# Reading a Nanobody Interface, One Change at a Time

The target is a DUF1566 domain-containing protein from Burkholderiales, and the binder is a nanobody. Residues are numbered sequentially along each chain.

Target: MSHADQAATAAPAASPSLKTIPATIGAPFEGGIYAGIARGQNGQPDEHLILLPGDEKLNWDAAVAFAAAAGGRLPTRREQSLLFANLKEEFKEAWYWSGEQHEVDTDYAWYQYFYDGSQDTLRKSVAGRARAVRSIAI

Starting nanobody: EVQLVESGGGLVQAGGSLGLSCSASGLVSNLVFIGWYRQAPGKQREFVARILFDGRTKYADTVKGRFTISRDNAKNTVYLQMNSLKPEDTAVYYCSSFSYDQNNYWGQGTLVTVSS

Structure prediction before any mutation:
Amino acid sequence: MSHADQAATAAPAASPSLKTIPATIGAPFEGGIYAGIARGQNGQPDEHLILLPGDEKLNWDAAVAFAAAAGGRLPTRREQSLLFANLKEEFKEAWYWSGEQHEVDTDYAWYQYFYDGSQDTLRKSVAGRARAVRSIAI
Amino acid sequence: EVQLVESGGGLVQAGGSLGLSCSASGLVSNLVFIGWYRQAPGKQREFVARILFDGRTKYADTVKGRFTISRDNAKNTVYLQMNSLKPEDTAVYYCSSFSYDQNNYWGQGTLVTVSS
């Protein structure tokens, strides 16, 4: 295995290190709305978080697929806390799926209620709201 | 399509207890939770406690250990038992719910005044 990157060929579009980061949370950035810096976890670096367009009511599996189709993913719980603090106005006062499953009962996934920012779990089969995010390396 | 009616508010001395109730009617089987928020004069409305449809409870840190939320499913009524009351608990308490259809429902509020 490896890398070698092996195969790749890359023809990357643009260097991320040259991106101009908005001075203002909530400004347009990279096809979405700039949410600020999300702290990395599990040895991962901090990243710029971008809230992508689109807001759908879907069960959890469909919400995961929707976010992937938008070019992103569902946010983590920590990112949802950041979104609540920084971009609450971009959400309905409703509960929104995170990308995190319950660690013990995988029939359940985490959500955040954007009226008060609280987090809990619900059965994945229930329709909830979904918005996607994307990260960009600092 | 859901109506929430609070009762039980009133004046109580610090250290005392008071029970609030919220009667829900209409399409109550479609609710994710029923809970309580409060708004003190000059402050934003804040979360107090809620009980989810499956029975799980959640409390604000400021009330943990003092307040208990419970539900009587046969009566579609949610109760908030408030013990060890403090003057900072003075507020209008609102019953609140949220449906799987993403609708918010609020009661008219009941005033709780805790005298020092």
């Amino acid at each position: 295995m490896s890398h070698a990157d092996q195969a790749a060929t890359a023809a990357p579009a643009a260097s991320p290190s040259l991106k101009t980061i908005p001075a203002t949370i909530g400004a347009p950035f990279e096809g979405g709305i700039y949410a600020g810096i999300a702290r990395g976890q599990n040895g991962q670096p901090d990243e710029h978080l971008i809230l992508l367009p689109g807001d759908e009511k879907l069960n959890w599996d469909a919400a995961v697929a929707f976010a992937a189709a938008a070019g992103g993913r569902l946010p983590t719980r920590r990112e949802q806390s950041l979104l609540f603090a920084n971009l609450k106005e971009e959400f309905k006062e409703a509960w929104y799926w995170s990308g995190e499953q319950h660690e013990v009962d995988t029939d359940y996934a985490w959500y955040q209620y954007f009226y008060d920012g609280s987090q809990d779990t619900l059965r994945k089969s229930v329709a909830g709201r979904a918005r996607a995010v994307r990260s960009i390396a600092i | 399509e859901v109506q929430l009616v609070e009762s039980g508010g009133g004046l109580v001395q610090a250290g005392g207890s008071l029970g609030l109730s919220c009667s829900a009617s209409g399409l109550v089987s479609n609710l994710v939770f029923i809970g309580w928020y409060r708004q003190a004069p000059g402050k934003q409305r804040e979360f107090v406690a809620r009980i989810l449809f499956d029975g799980r409870t959640k409390y604000a840190d400021t009330v943990k250990g003092r307040f208990t939320i419970s539900r009587d499913n046969a009566k579609n009524t949610v109760y908030l038992q408030m013990n060890s009351l403090k003057p900072e608990d003075t507020a209008v308490y609102y019953c609140s719910s949220f449906s799987y259809d993403q609708n918010n429902y609020w009661g008219q509020g009941t005033l709780v005044t805790v005298s020092s």

Everything here is computed, not measured: the structures are models, and so is each verdict on whether a change helps, hurts or preserves binding.

## The CDR3 loop

Problem: Design 1 makes four changes to the starting nanobody, our first baseline: Arg56Gly in CDR2, and Phe98Met, Asp101Val and Asn104Tyr in CDR3. Is the set beneficial, detrimental or neutral?

Solution: Detrimental, by prediction, so the baseline stays. In the baseline, Arg56 forms a salt bridge with the target's Asp120 and hydrogen bonds with Thr121. Phe98 sits against target residues Ala94, Trp95 and Tyr113, while Asn104 hydrogen-bonds to Tyr113 and the backbone of Glu93. Asp101 only grazes Lys57. The variant's model settles on no reliable pose, so its new contacts can't be read. Glycine has no side chain to replace arginine's charge, which may contribute, but four changes at once hide the culprit.

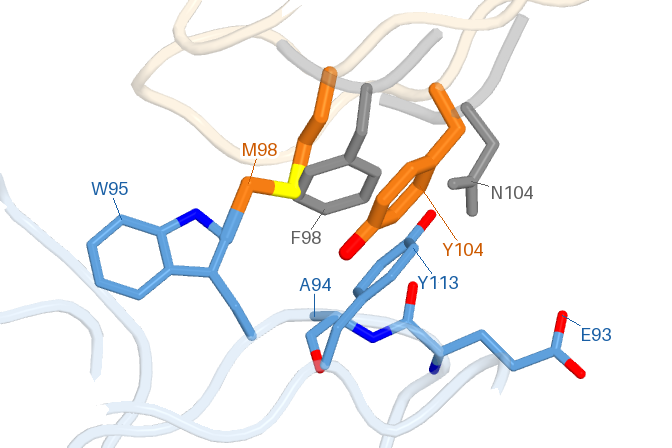
Phe98Met and Asn104Tyr in close-up, with the old side chains in gray, the new ones in orange and target residues Glu93, Ala94, Trp95 and Tyr113 in blue. Only one of the repeated predictions is pictured each time, with dashes for its possible hydrogen bonds; a bond that most other predictions lack is treated as absent in the text.

Problem: Design 2 makes one change to the same baseline, Phe98Leu, in the middle of CDR3. What does it do to the strength of the complex?

Solution: It is predicted to strengthen it, and Leu98 joins the baseline. Phe98 touches the target's Ala94, Trp95 and Tyr113; Leu98 keeps the last two. Nearby, the binder's Gln102 gives up Lys57 but now packs against Ala94 and hydrogen-bonds with Trp95, through both its side chain and its backbone. A plausible reading is that the smaller apolar side chain still suits this aromatic patch while leaving room for Gln102.

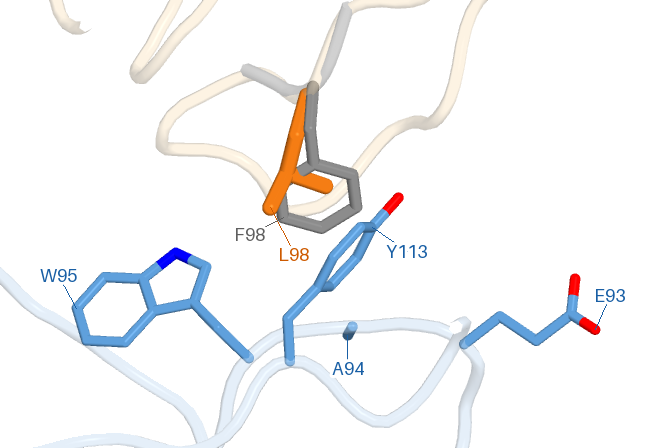
Phe98Leu beside target residues Glu93, Ala94, Trp95 and Tyr113.

Problem: Design 3 tries Asn104Arg, near the end of CDR3. Does this variant bind the target less well than the baseline?

Solution: No, it is predicted to bind about as well, and the baseline keeps Asn104. Asparagine hydrogen-bonds to the target's Tyr113 and to the backbone of Glu93. Arginine keeps the Glu93 backbone bond, adds a salt bridge to that residue's acidic side chain and packs on Tyr115, but loses the bond to Tyr113. Perhaps the gain in charge pairing and the lost hydrogen bond roughly cancel.

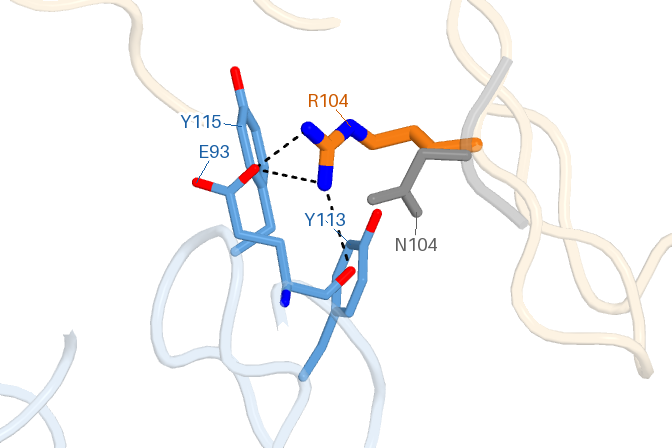
Asn104Arg beside target residues Glu93, Tyr113 and Tyr115.

## Where CDR1 meets CDR2

Problem: Design 4 pairs Phe33Trp in CDR1 with Asp54Ser in CDR2. Assume both are introduced. Is binding predicted to drop?

Solution: Yes, it is predicted to drop, and neither change is kept. Phe33 packs on the target's Tyr113, and Asp54 makes only glancing contact with Tyr108. The variant's modelled pose is too uncertain to show what replaces them. Tryptophan is aromatic like phenylalanine, so the swap at 33 isn't an obvious mismatch. The contacts don't explain the loss, and the pair can't be split.

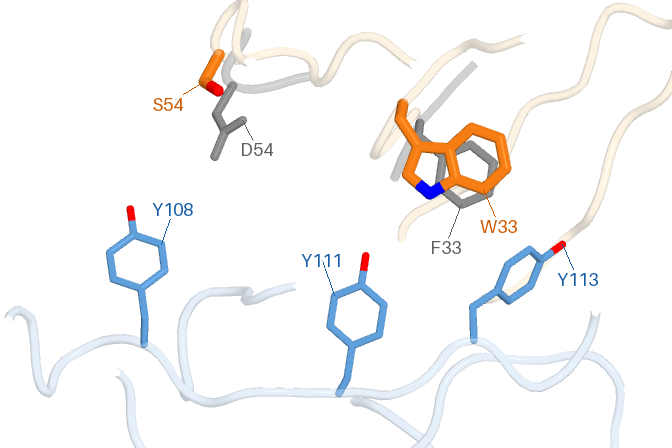
Phe33Trp and Asp54Ser beside target residues Tyr108, Tyr111 and Tyr113.

## Back to the middle of CDR3

Problem: Design 5 returns to position 98 with Leu98Arg. How would this change the binder's engagement with the target?

Solution: It is predicted to weaken engagement severely, so Leu98 stays. Leucine rests against the target's Trp95 and Tyr113. With arginine there, the model no longer offers a trustworthy pose. Since this is a single change, the predicted loss belongs to it alone. The likely reason is that a charged side chain is a poor replacement for an apolar one against these aromatic rings.

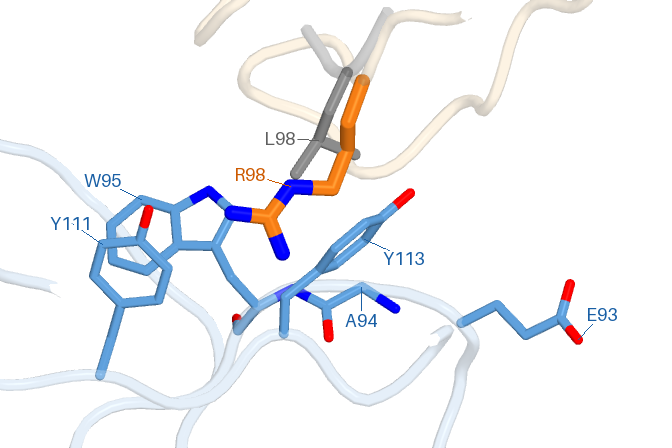
Leu98Arg, laid onto the earlier design's pose, beside target residues Glu93, Ala94, Trp95, Tyr111 and Tyr113.

Problem: Design 6 makes two CDR3 changes, Tyr100Phe and Asn104Leu. Beneficial, detrimental or neutral?

Solution: Detrimental, the model predicts, and the baseline is unchanged. Phe100 packs on the target's Val126 just as Tyr100 does. Leu104, however, loses both of asparagine's hydrogen bonds, to Tyr113 and to the Glu93 backbone, and merely brushes Tyr113 and Tyr115. The binder's Leu98 also lets go of Trp95. Leucine's side chain can't hydrogen-bond, which makes position 104 the likelier weak point, though the two changes were never separated here.

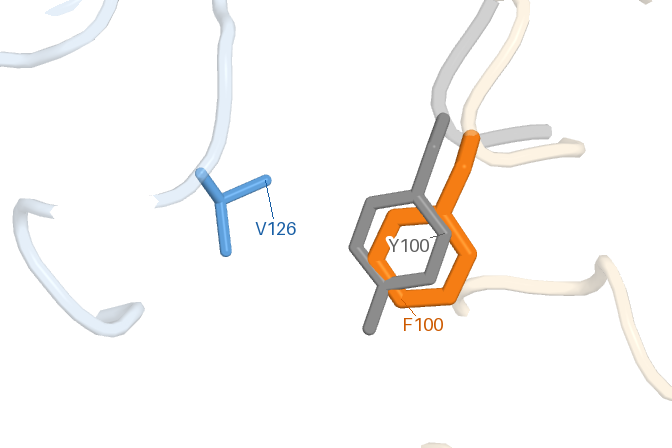
Tyr100Phe beside target residue Val126.

## The charged side of CDR2

Problem: Design 7 changes two CDR2 residues, Asp54Thr and Arg56His. What does the pair do to the strength of the complex?

Solution: It is predicted to weaken it greatly, so both original residues remain. Arg56 holds the target's Asp120 by a salt bridge and hydrogen-bonds to Thr121, including its backbone. Asp54 has only slight contact with Tyr108. No dependable pose emerges for the variant. Histidine is smaller than arginine and often uncharged, so a weakened hold on Asp120 is a reasonable suspicion, but Asp54Thr could share the blame.

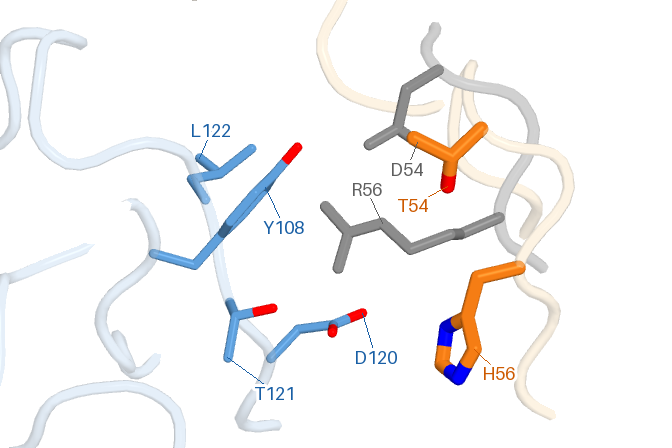
Arg56His and Asp54Thr beside target residues Tyr108, Asp120, Thr121 and Leu122.

Problem: Design 8 makes one change at the far end of CDR2, Lys58Arg. Does the variant bind less well than the baseline?

Solution: No, it is predicted to bind far better, and Arg58 enters the baseline. Lys58 hydrogen-bonds to the backbone of the target's Gln119. Arg58 gives that up for a salt bridge with Asp120, the same acidic residue that Arg56 engages. Both side chains are positively charged, so the benefit probably comes from arginine's pairing with Asp120 rather than from charge alone.

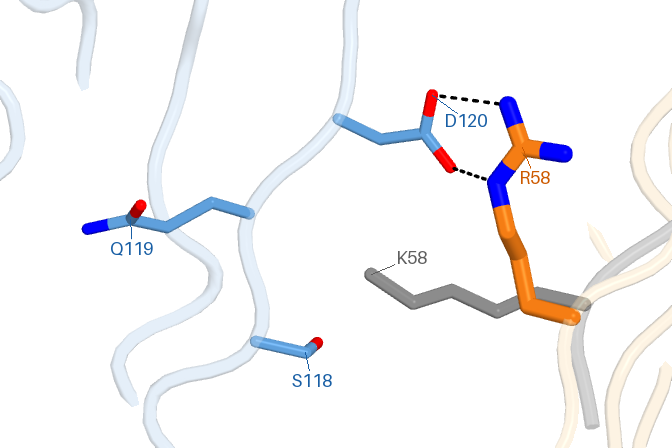
Lys58Arg beside target residues Ser118, Gln119 and Asp120.

## CDR2 and CDR3 together

Problem: Design 9 combines Arg50Gln and Arg56Asn in CDR2 with Tyr100Phe and Asp101Phe in CDR3. Assume all four are introduced. Is binding predicted to drop?

Solution: Yes, and steeply, according to the model; the baseline holds. Arg50 forms a salt bridge with the target's Asp116 and a hydrogen bond with Ser118, while Arg56 engages Asp120 and Thr121. Tyr100 packs on Val126, and Asp101 barely meets Lys57. The variant has no confidently placed interface. Two positive charges facing acidic partners are gone, a likely contributor, but the individual effects can't be untangled.

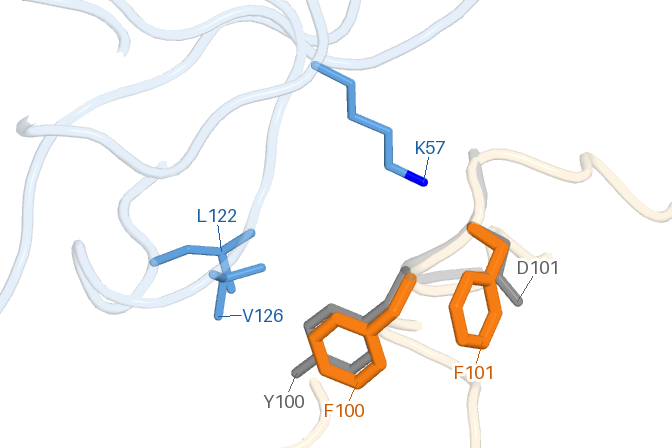
Tyr100Phe and Asp101Phe, laid onto the earlier design's pose, beside target residues Lys57, Leu122 and Val126.

Problem: Design 10 makes the single CDR3 change Asp101Ser. How would it change the binder's engagement with the target?

Solution: It is predicted to leave engagement essentially unchanged, and Asp101 stays. Aspartate has little contact with the target's Lys57; serine forms a hydrogen bond to it through its own backbone. The neighboring Tyr100 also gains contact with Leu122. These extra contacts bring no clear predicted benefit, and the model doesn't show why.

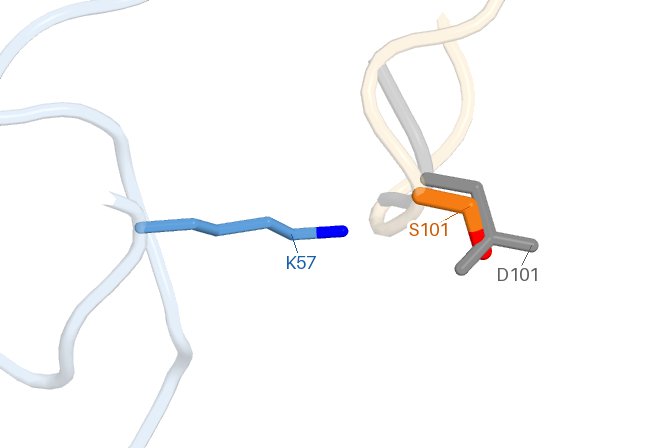
Asp101Ser beside target residue Lys57.

Problem: Design 11 combines Arg58Lys in CDR2 with Asn104Ser in CDR3. Is the pair beneficial, detrimental or neutral?

Solution: Detrimental, by prediction, and neither is adopted. Lys58 trades the salt bridge with the target's Asp120 for a hydrogen bond to the Gln119 backbone, undoing the exchange seen in Design 8. Ser104 loses asparagine's bonds to Tyr113 and the Glu93 backbone, leaving a faint touch on Tyr113. Serine's shorter side chain may not reach as far. Either change could lower the prediction.

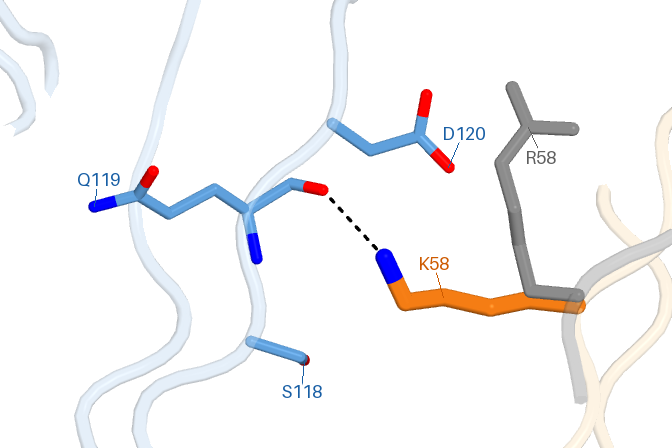
Arg58Lys beside target residues Ser118, Gln119 and Asp120.

## CDR1 and its neighbors

Problem: Design 12 pairs Val32Leu in CDR1 with Tyr100Phe in CDR3. What does this do to the strength of the complex?

Solution: It is predicted to strengthen it, and both changes carry forward. Val32 packs on the target's Leu122; Leu32 does too, and also reaches Trp95. Phe100 keeps tyrosine's packing on Val126 and adds Leu122. Larger or less polar side chains plausibly suit this apolar area, but the gain belongs to the pair.

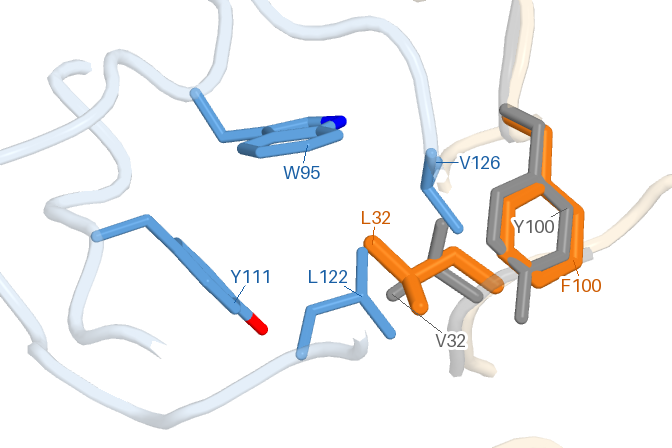
Tyr100Phe and Val32Leu beside target residues Trp95, Tyr111, Leu122 and Val126.

Problem: Design 13 tries Asn104Arg again, now on the updated baseline. Does it bind less well?

Solution: No, it is predicted to bind about equally well, so Asn104 remains. The exchange matches Design 3: arginine gains a salt bridge with the target's Glu93 and packing on Tyr115, keeps the bond to the Glu93 backbone, and loses the one to Tyr113. The same balance of gain and loss may apply.

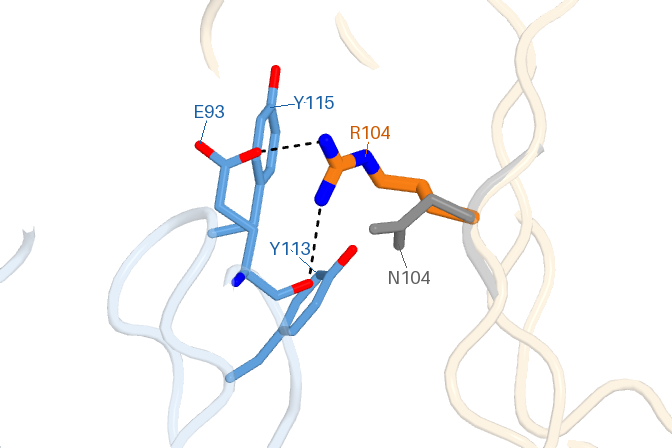
Asn104Arg beside target residues Glu93, Tyr113 and Tyr115, on the updated baseline.

Problem: Design 14 makes four changes: Phe33Leu in CDR1, Arg58Lys in CDR2, and Leu98Phe and Gln102Lys in CDR3. Assume all are introduced. Is binding predicted to drop?

Solution: Yes, by a large margin in the prediction, and none is kept. The baseline has Phe33 on the target's Tyr113, Arg58 paired with Asp120, Leu98 against Trp95 and Tyr113, and Gln102 packed on Ala94 and hydrogen-bonded to Trp95. The variant yields no pose worth interpreting. Losing the aromatic ring at 33 and the arginine at 58 may both matter, but nothing here separates the four.

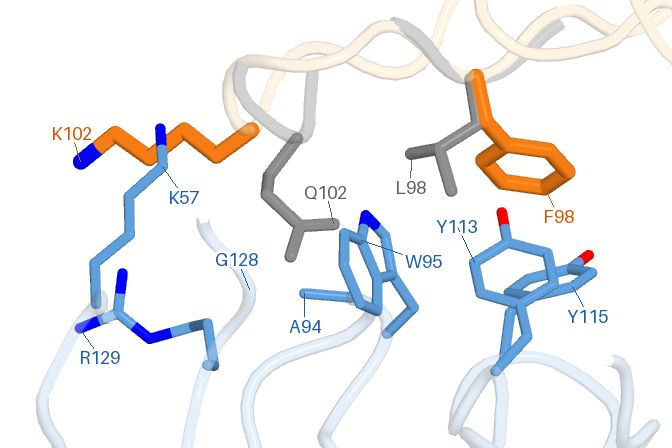
Gln102Lys and Leu98Phe, laid onto the earlier design's pose, beside target residues Lys57, Ala94, Trp95, Tyr113, Tyr115, Gly128 and Arg129.

Problem: Design 15 combines Phe33Trp in CDR1, Leu52Phe in CDR2, and Ser99Asp and Asn104Arg in CDR3. How would these change the binder's engagement?

Solution: They are predicted to strengthen it, and all four join the baseline. Trp33 still packs on the target's Tyr113. Phe52 packs on Asp120, where Leu52 had only marginal contact. Arg104 now bonds to Tyr113 as well as pairing with Glu93, keeping the contact that it lost when tried alone. Residue 99 has no steady contact before or after, and the binder's Phe53 loses Leu122. Arginine's fuller set of polar contacts may help, but credit goes to the group.

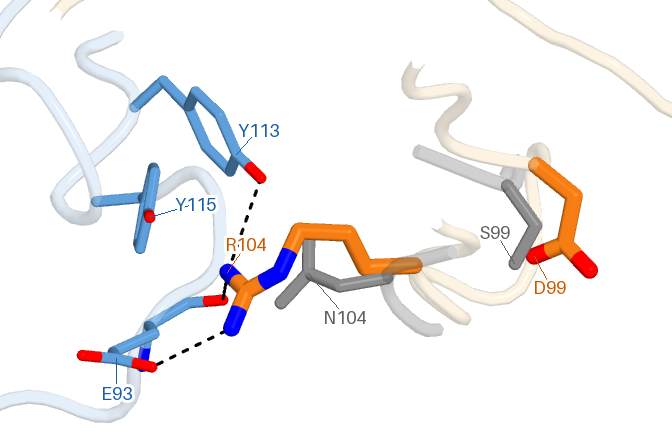
Asn104Arg and Ser99Asp beside target residues Glu93, Tyr113 and Tyr115.

Problem: Design 16 makes one CDR1 change, Trp33Tyr. Beneficial, detrimental or neutral?

Solution: Detrimental, the model predicts, so Trp33 stays. Tryptophan packs on the target's Tyr113, whereas tyrosine hardly meets it. Both are aromatic, so the larger surface of tryptophan is the likely difference.

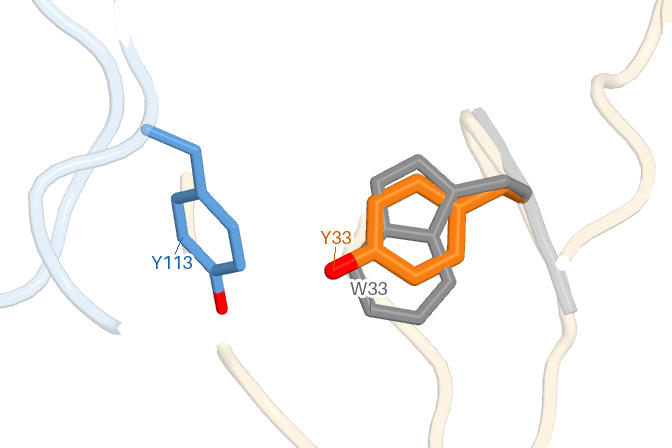
Trp33Tyr beside target residue Tyr113.

## The final design

The overall best is Design 15, predicted to bind far better than the starting nanobody. It carries Val32Leu, Phe33Trp, Leu52Phe, Lys58Arg, Phe98Leu, Ser99Asp, Tyr100Phe and Asn104Arg.

Final nanobody: EVQLVESGGGLVQAGGSLGLSCSASGLVSNLLWIGWYRQAPGKQREFVARIFFDGRTRYADTVKGRFTISRDNAKNTVYLQMNSLKPEDTAVYYCSSLDFDQNRYWGQGTLVTVSS

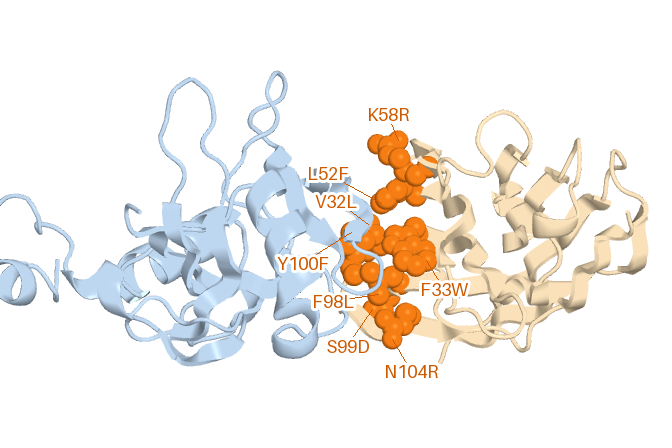
The whole final complex, with the target in pale blue, the binder in pale orange and the side chains that differ from the start as orange spheres.

## What this target wants from a binder

The predictions favor arginines facing the target's acidic residues. Position 58 is the clearest case: arginine, paired with Asp120, far outperforms lysine in a direct comparison. Arg56 and Arg50 look worth keeping too, since every design that replaces them fares worse, though always alongside other changes.

Against Trp95 and Tyr113, position 98 favors a compact apolar side chain. Leucine beats phenylalanine, and arginine is strongly disfavored. Position 33 wants a broad aromatic: tryptophan beats tyrosine in the final setting, although it also appeared in the losing Design 4. Leu32 and Phe100 suit the apolar area around Leu122 and Val126, but their benefit was shown only jointly.

Position 104 needs a polar side chain able to engage Glu93. Asparagine and arginine are roughly equal when swapped alone, while leucine, serine and tyrosine appear only in losing combinations. Gln102 is best left in place, with the caution that its one replacement came in a group. Position 101 tolerates serine, and the separate roles of Phe52 and Asp99 remain unknown.

Above all, the predictions warn against putting a charge at position 98 or giving up the arginine at 58.